Side-chain edits in a minibinder against S-adenosylmethionine decarboxylase proenzyme

An exposed β-sheet that mixes aromatic and aliphatic side chains with histidines, hydroxyls and carboxylates poses a chemical problem: a binder must cover the nonpolar surface while compensating any polar groups it shields from water. The site considered here is such a sheet, on S-adenosylmethionine decarboxylase proenzyme from Enterobacterales, and the binder is a helical protein of 63 residues.

Target sequence: MLTDKKDSSGFSFNGNHVFAEFYGVEDSLLNDENYLSEIMRNAVEVCGATILNETSHKFYPEGVTTLLLLSESHASIHTYPSHTAAFVDIFTCGDCDPKVAIQQIEKALKPKKVHSTCIIRGETNND

Starting binder sequence: SEELLRETRRELEGNFTPYETRFAMEFAEKAARNAKSEGEAELLIRIAAGSLARILLWMRANQ

Structure prediction before any mutation:
């Protein structure tokens, strides 16, 4: 049965993976678990994704992590309030464009500086 | 899911402090408990731990 070995899950799949760093964000926003979840839900829904599962966690002494499971993709945010920073990673396949989601998050967080990198994961016949 | 959690913890312990590993594992376990199936739980474990690990490494490298 070994006709093709593309990845260990037995299926070749790809998508756009964006890592975004937001600096100079108001620290009160970065500790607000409910608001961060709302921002993340809105961002992925605007880019056309469907949310299957959401988990968030508030860390001691500070910081929030929110993970959204999307149809065969995900989006997450991790915050460092004392450094006024947030890190977002969004992986999508299909028609959803994670750069659109990043733009929505940027509008909501109003950072002073943003740095992002986009890579393609799971190489296939993707244009 | 218990086997994947053990494997995930071992991998994290090779790259992170005990505190960082505990936080990543606590989050991965919480995400897995929110899953609607064992397959979804395994997917969530991989995503939660992997995403947090990559972000933590990146943040340390840039701090």
């Amino acid at each position: 049965m070994l006709t093709d070995k593309k990845d260990s899950s037995g299926f070749s799949f790809n998508g756009n993976h964006v890592f975004a760093e937001f600096y100079g964000v108001e620290d009160s926003l970065l500790n607000d678990e409910n608001y961060l979840s709302e921002i993340m839900r809105n961002a992925v829904e605007v880019c056309g994704a469907t949310i299957l599962n959401e988990t968030s966690h508030k860390f001691y002494p500070e910081g929030v992590t929110t993970l959204l499971l999307l149809s065969e993709s995900h989006a997450s945010i991790h915050t460092y309030p004392s450094h006024t920073a947030a890190f977002v990673d969004i992986f999508t396949c299909g028609d959803c464009d994670p750069k659109v989601a990043i733009q929505q998050i940027e509008k909501a967080l109003k950072p002073k500086k943003v740095h992002s990198t986009c890579i393609i994961r799971g190489e296939t016949n993707n244009d | 899911s218990e086997e994947l959690l053990r494997e995930t913890r071992r991998e994290l312990e090779g790259n992170f402090t005990p505190y960082e590993t505990r936080f990543a594992m606590e989050f991965a376990e919480k995400a897995a408990r929110n899953a609607k199936s064992e397959g979804e739980a395994e997917l969530l474990i991989r995503i939660a731990a992997g995403s947090l690990a990559r972000i933590l490494l990146w943040m340390r490298a840039n701090q």

All structures are computed models, and every effect on binding is a prediction drawn from them rather than a measurement. Each variant is made from, and compared with, the parent sequence, meaning the best design up to that point. Edits always refer to binder residues.

(1) Relative to the starting sequence, F23M is predicted to favor complex formation with the target. Methionine at this helix 2 position rests against target F59, as phenylalanine does. Nearby, binder E26 gains a hydrogen bond to target H57, and binder K30 comes to lie against the same histidine. The flexible thioether side chain may let the helix settle more closely onto the sheet. F23M is carried forward.

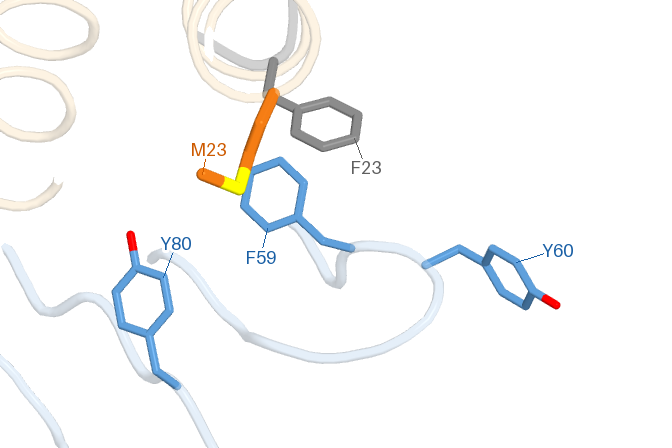
F23M beside target F59, Y60 and Y80, with the old side chain in gray, the new one in orange and target residues in blue. The close-ups each come from a single predicted structure, whose polar contacts are dashed; the text goes by what most predictions agree on, which may be fewer bonds.

(2) With R54L, the binder's modeled hold on the target loosens. Leucine at this helix 3 position keeps the arginine's contact with target F19, but binder L52 loses touch with target H78. The cost may therefore be indirect, arising from a change in how the helix sits. The parent sequence keeps R54.

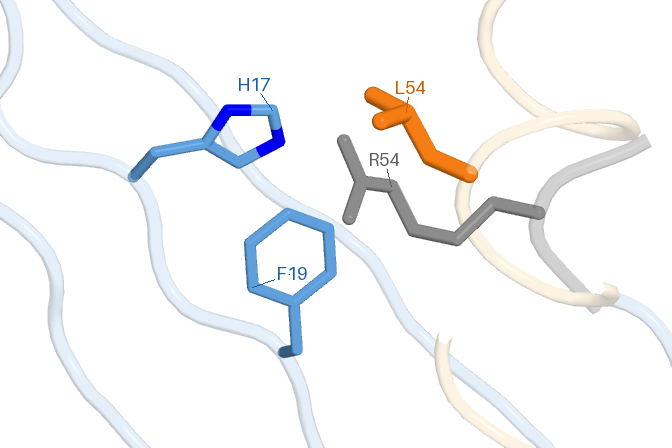
R54L with target H17 and F19.

(3) Where L52F is made, predicted affinity climbs sharply. Leucine on helix 3 reaches only target H78, whereas phenylalanine also meets target F59 and T65. The larger ring plausibly fills space between these residues and buries more surface, at least in this sequence background. L52F joins the parent sequence.

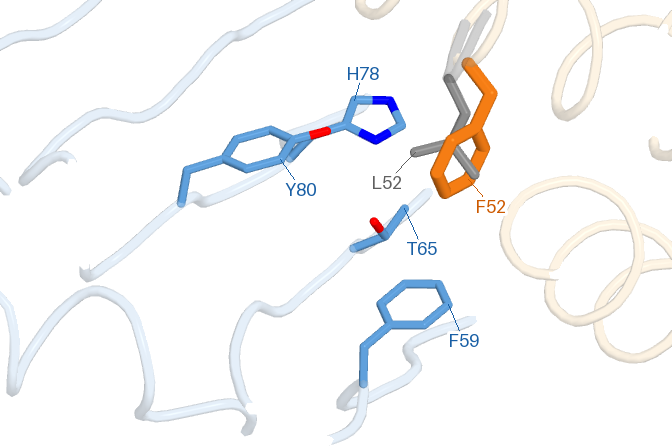
L52F among target F59, T65, H78 and Y80.

(4) I47T+F52N+W58N, when placed in the parent sequence, shifts computed binding very unfavorably. In the parent, binder I47 touches target L67 and H74, binder F52 meets target F59, T65 and H78, and binder W58 lies against target F87 and E21, hydrogen-bonding to the latter. The variant cannot be placed reliably on the target, so its contacts are unknown. Smaller polar residues probably strip helix 3 of much of its nonpolar face, though no single edit can be blamed. None is kept.

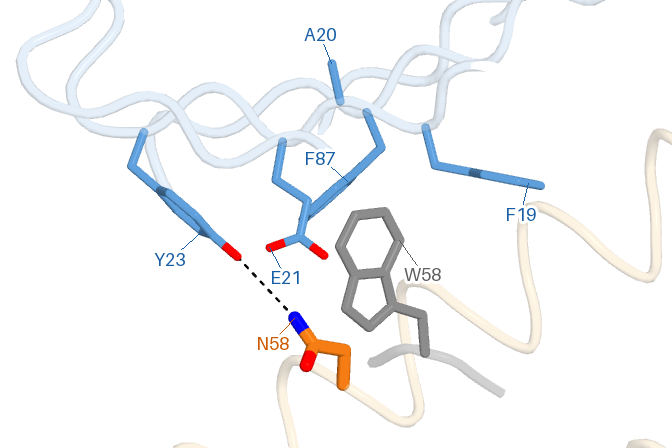
W58N with target F19, E21, Y23 and F87.

(5) The I55D variant's predicted grip on the target is tighter than before. Isoleucine on helix 3 contacts target H78, Y80 and F87; aspartate gives up H78, stays against the other rings and hydrogen-bonds to Y80. Elsewhere, the gains include a hydrogen bond from binder N34 to the backbone of target E54, and the losses include one between binder S51 and target S76. A carboxylate suits a tyrosine hydroxyl, which may explain the benefit, although the wider rearrangement could also contribute. I55D is carried forward.

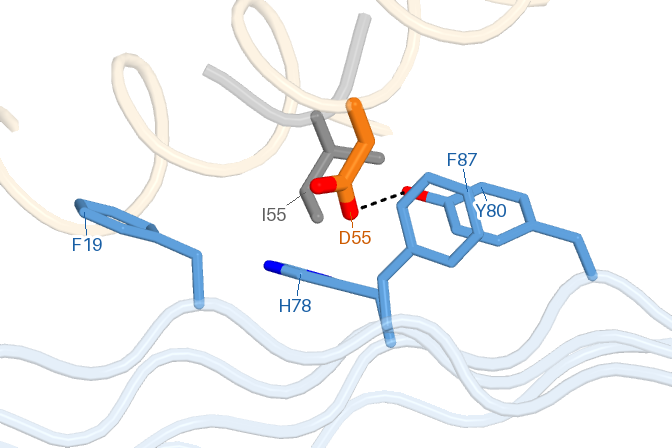
I55D with target F19, H78, Y80 and F87.

(6) Relative to the parent sequence, F27Y is predicted to strongly disfavor complex formation. Binder F27, on helix 2, nestles among target T55, S56, H57, T65 and L67. No dependable bound arrangement emerges with tyrosine. The added hydroxyl presumably finds too little room, or is buried without a hydrogen-bonding partner. F27 stays.

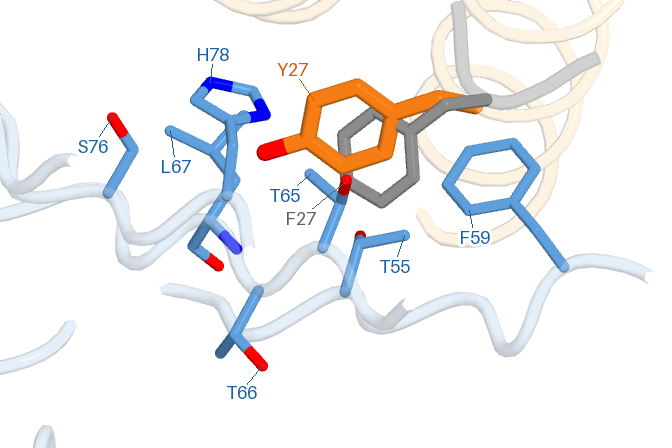
F27Y with target T55, F59, T65, L67 and their neighbors.

(7) With K30L+D55F+M59V, the binder's computed hold on the target tightens. On helix 2, L30 keeps the lysine's contacts with target T55 and H57 but forfeits its hydrogen bonds to H57 and the S56 backbone. On helix 3, F55 trades target Y80 for H78 while staying against F87, and V59 retains target Y80 but not the methionine's reach to H83 and F87. Among other shifts, binder L43 regains target L69, and binder S51 again hydrogen-bonds to target S76. Better nonpolar packing may outweigh the lost polar contacts, but this comparison cannot divide the credit. All three edits enter the parent sequence.

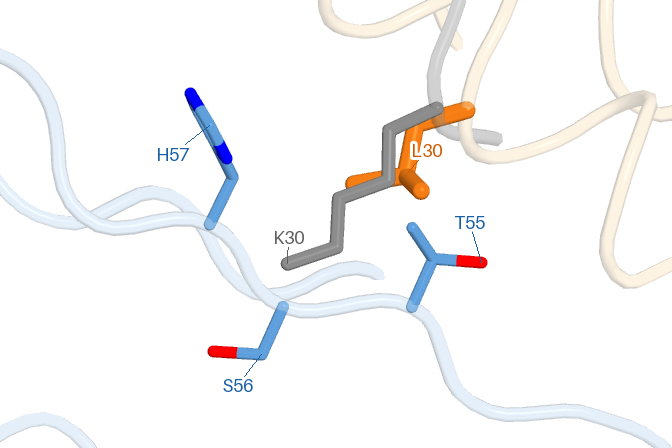
K30L with target T55, S56 and H57.

(8) Where G39E is made, predicted affinity is essentially preserved. Neither glycine nor glutamate at this helix 3 position makes lasting contact with the target, so the new charge probably remains in solvent. The edit is not kept.

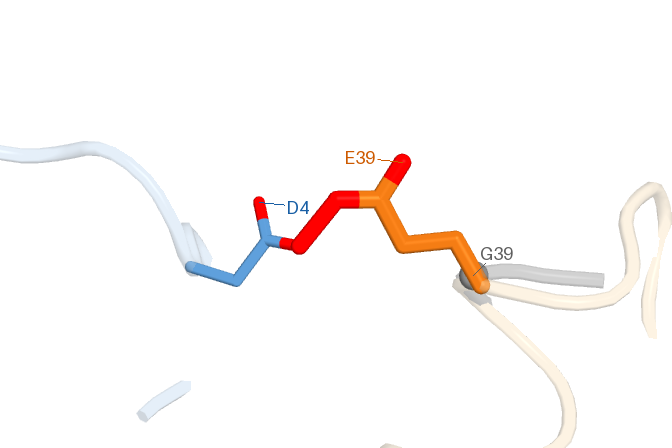
G39E with target D4.

(9) F52L, when placed in the parent sequence, leaves modeled binding about where it was. Leucine keeps target H78 and loses F59 and T65, while binder F27 picks up contact with target F59. That compensation may be why the reversal costs so little despite the large gain in variant 3. The value of an edit evidently depends on the surrounding sequence. The parent retains F52.

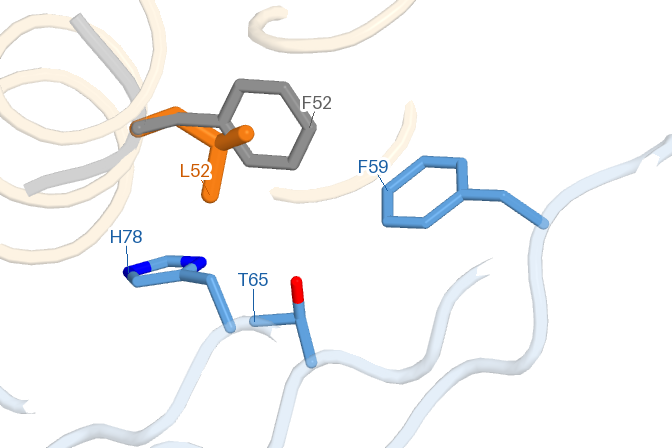
F52L with target F59, T65 and H78.

(10) The N34Y+F52Y+R54L variant's predicted grip is far looser than before. On helix 2, Y34 keeps its backbone hydrogen bond to target N53 but replaces the hydrogen bond to target T55 with simple contact. Binder Y52 loses target T65, and binder L54 cannot form the salt bridge that arginine now makes with target D89. Binder K36 also loses its hydrogen bond to the backbone of target L52. R54L is unfavorable alone in variant 2, but its share here is unresolved. The set is discarded.

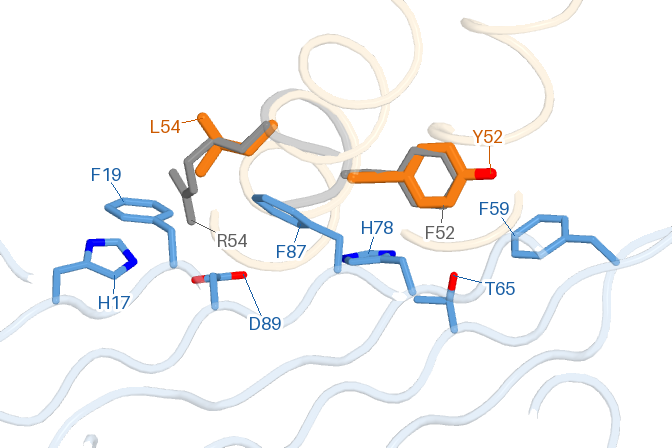
R54L and F52Y with target F19, F59, T65, H78, F87 and D89.

(11) Relative to the parent sequence, F55V is expected to strongly disfavor complex formation. Valine still touches target F87 but falls short of H78. Binder R54 also leaves target F87, and binder N62 loses its hydrogen bond to target Y23. A small branched side chain appears to be a poor substitute for a flat ring among these aromatic residues. F55 stays.

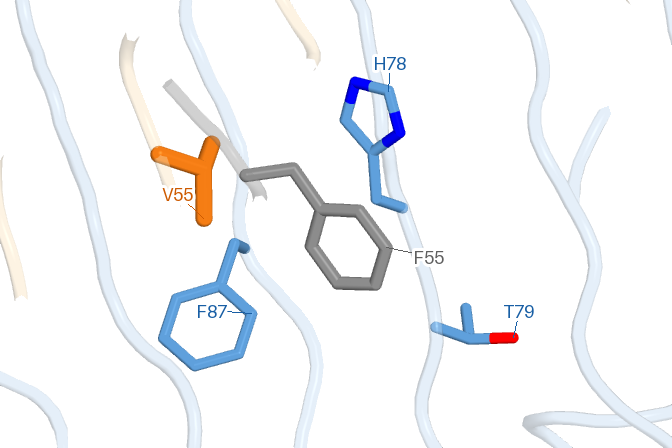
F55V with target H78, T79 and F87.

(12) With A35Y, the binder's modeled hold loosens greatly. Alanine, in the loop between helices 2 and 3, only grazes target N53, and tyrosine finds no stable partner on the target. Neighboring binder K36 loses its hydrogen bond to the backbone of target L52. The bulky ring may distort the loop, but the contacts alone do not account for so large an effect. A35 is retained.

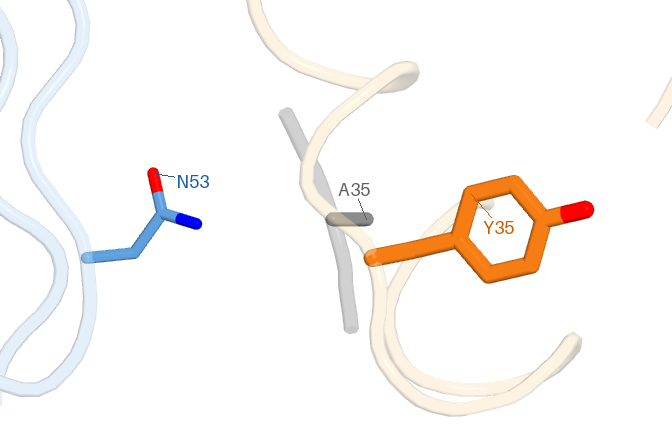
A35Y with target N53.

(13) Where R46G+F52L+R54D is made, computed affinity is roughly preserved. Position 46, on helix 3, has no persistent target contact with either residue. Binder L52 again touches only target H78, and binder D54 keeps target F87 while losing F19 and the salt bridge to D89. Binder Y19 gains a hydrogen bond to the backbone of target Y60. The lost contacts seem to be either dispensable or offset, and the parent sequence is unchanged.

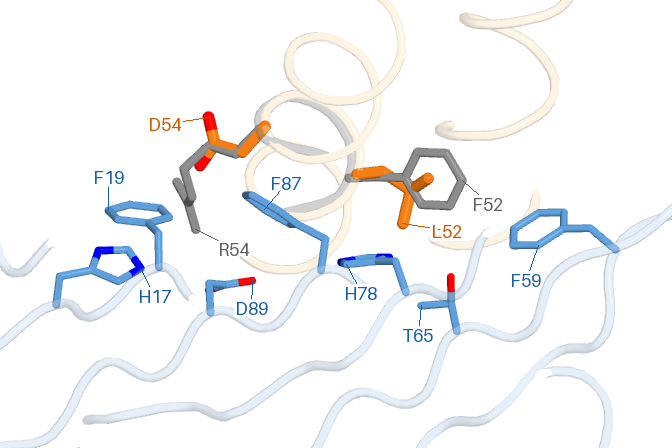
R54D and F52L with target F19, F59, T65, H78, F87 and D89.

(14) N62Y, when placed in the parent sequence, leaves predicted binding about where it was. Asparagine near the end of helix 3 hydrogen-bonds to target Y23. Tyrosine instead lies against target Y23, Y80, H83 and A85 and hydrogen-bonds to the H83 backbone. The broader footprint brings no clear benefit, perhaps because ordering a large side chain at a helix end has its own cost. N62 stays.

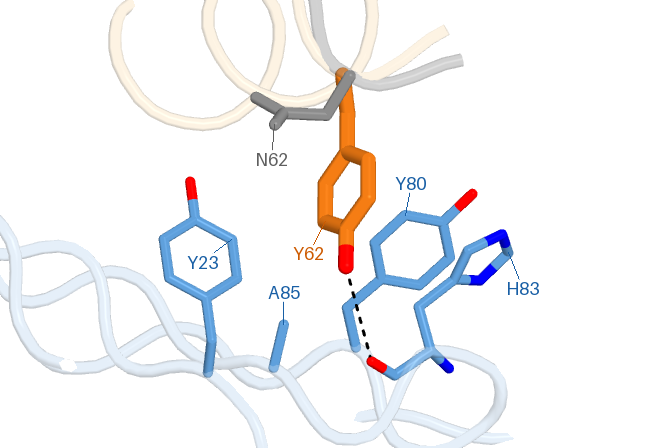
N62Y with target Y23, Y80, H83 and A85.

(15) The F27H variant's modeled grip is much looser than before. Histidine keeps target T65 and L67 but loses T55, S56 and H57. Together with variant 6, this suggests that the site needs both the size and the nonpolar character of a phenyl ring, since a smaller and a larger polar aromatic both fare badly. The edit is dropped.

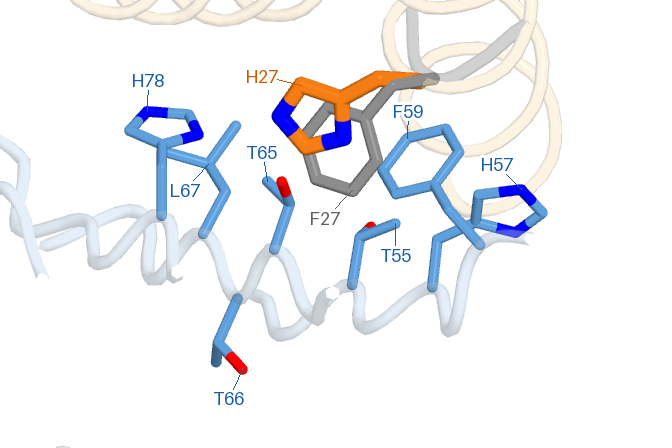
F27H with target T55, H57, T65, L67 and their neighbors.

(16) Relative to the parent sequence, F52N is predicted to disfavor complex formation by a wide margin. Phenylalanine meets target F59, T65 and H78, whereas the asparagine variant has no trustworthy placement from which to read contacts. Leucine is similar in size to asparagine and is tolerated in this parent, so polarity is the likelier cause. F52 is retained.

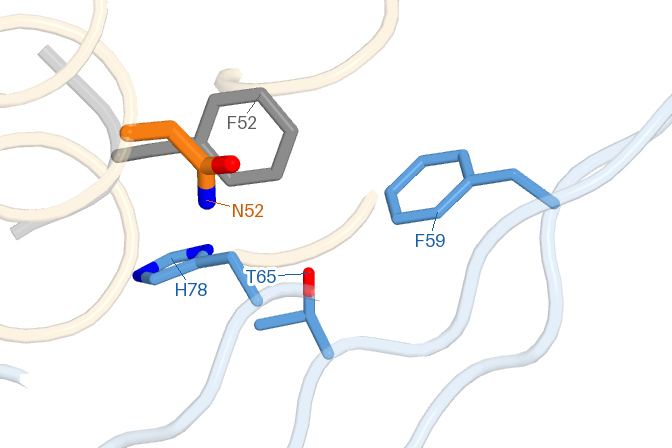
F52N laid onto the parent's pose, with target F59, T65 and H78.

(17) With F55I, the binder's computed hold loosens markedly. Isoleucine touches target H78 and F87, as phenylalanine does, and adds Y80. Farther along the helix, however, binder W58 loses target Y80 and A86 while gaining a hydrogen bond to E21, and binder N62 loses its bond to target Y23. The phenyl ring may help seat the end of helix 3. Hydrophobicity alone does not explain this position, since aspartate also outranks isoleucine in variant 5. F55 stays.

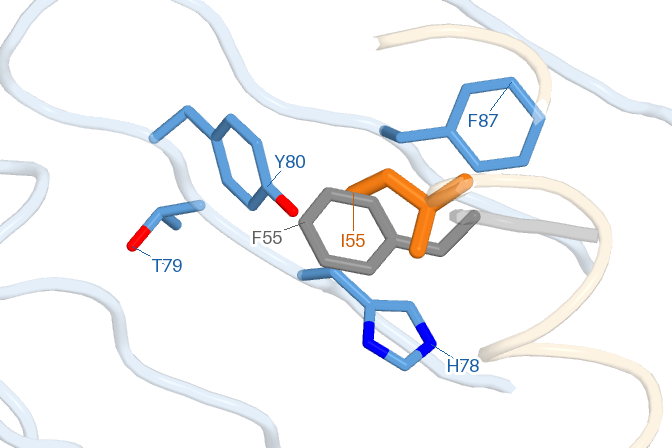
F55I with target H78, T79, Y80 and F87.

(18) Where R54D is made alone, predicted affinity is largely preserved. Aspartate keeps target F87 but gives up F19 and the salt bridge with D89, while binder Q63 gains a hydrogen bond to target Y80. Tolerance of a charge reversal implies that the salt bridge contributes little overall. Given the earlier result with leucine, polarity may matter more here than the sign of the charge. The parent keeps R54.

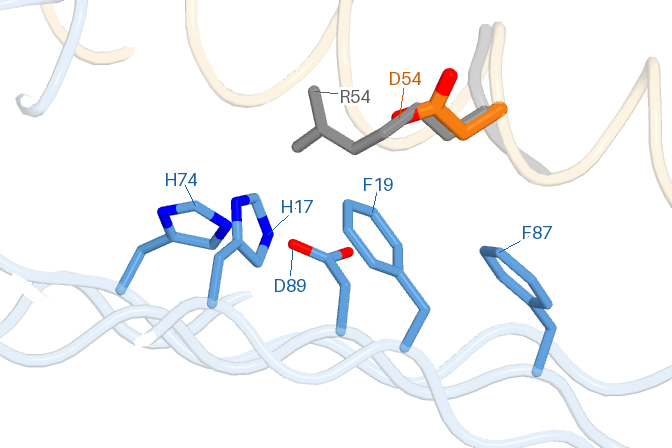
R54D with target H17, F19, H74, F87 and D89.

(19) Y19L, when placed in the parent sequence, leaves modeled binding essentially unchanged. Tyrosine on helix 2 only brushes target Y60, and leucine makes no sustained contact, consistent with a position at the margin of the interface. The edit is not adopted.

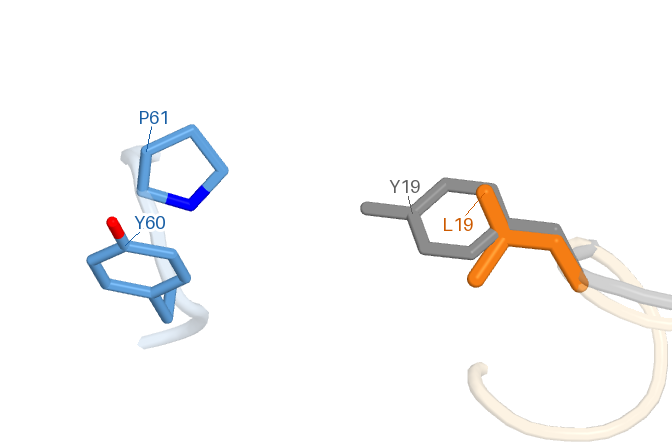
Y19L with target Y60 and P61.

The best design overall is variant 7, which differs from the start by F23M+K30L+L52F+I55F+M59V. It is predicted to bind far better than the starting sequence, and its interface is modeled with confidence.

Final binder sequence: SEELLRETRRELEGNFTPYETRMAMEFAELAARNAKSEGEAELLIRIAAGSFARFLLWVRANQ

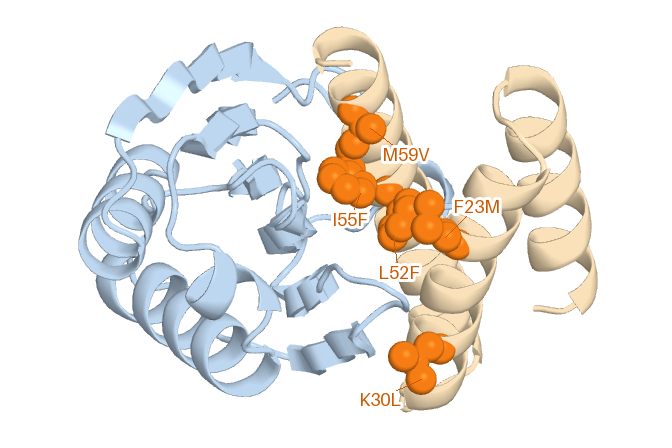
The whole final complex, with the target in pale blue, the binder in pale orange and the side chains that differ from the start as orange spheres.

The predictions favor a binder that lays two helices across the sheet with phenylalanine at positions 27 and 55, the first against target T55, H57, T65 and L67, the second against target H78 and F87. Binder position 52 needs a hydrophobic side chain, with phenylalanine much preferred in an early background and leucine comparable in the final one. Binder M23 is favored over phenylalanine beside target F59, while L30 and V59 are supported only as part of a combined change.

In the final model, binder L43, L44 and I47 cover the target's L67 and L69 patch, and binder W58 spreads over the region of target Y23, Y80 and F87. Polar groups are met by binder S51, which hydrogen-bonds to target S76, H78 and D89, and by binder E26, N34, K36 and E40 along the target strand from L52 to H57. None of these binder residues is varied alone, so their importance is inferred from structure.

Binder positions 19, 39 and 62 accept the substitutions tried, and position 54 accepts either charge. The predictions argue against polar aromatics at 27, asparagine at 52, leucine at 54, β-branched aliphatics at 55 and a bulky ring at loop position 35. They favor side chains whose shape and polarity fit the local surface, and additional contacts alone do not ensure a gain.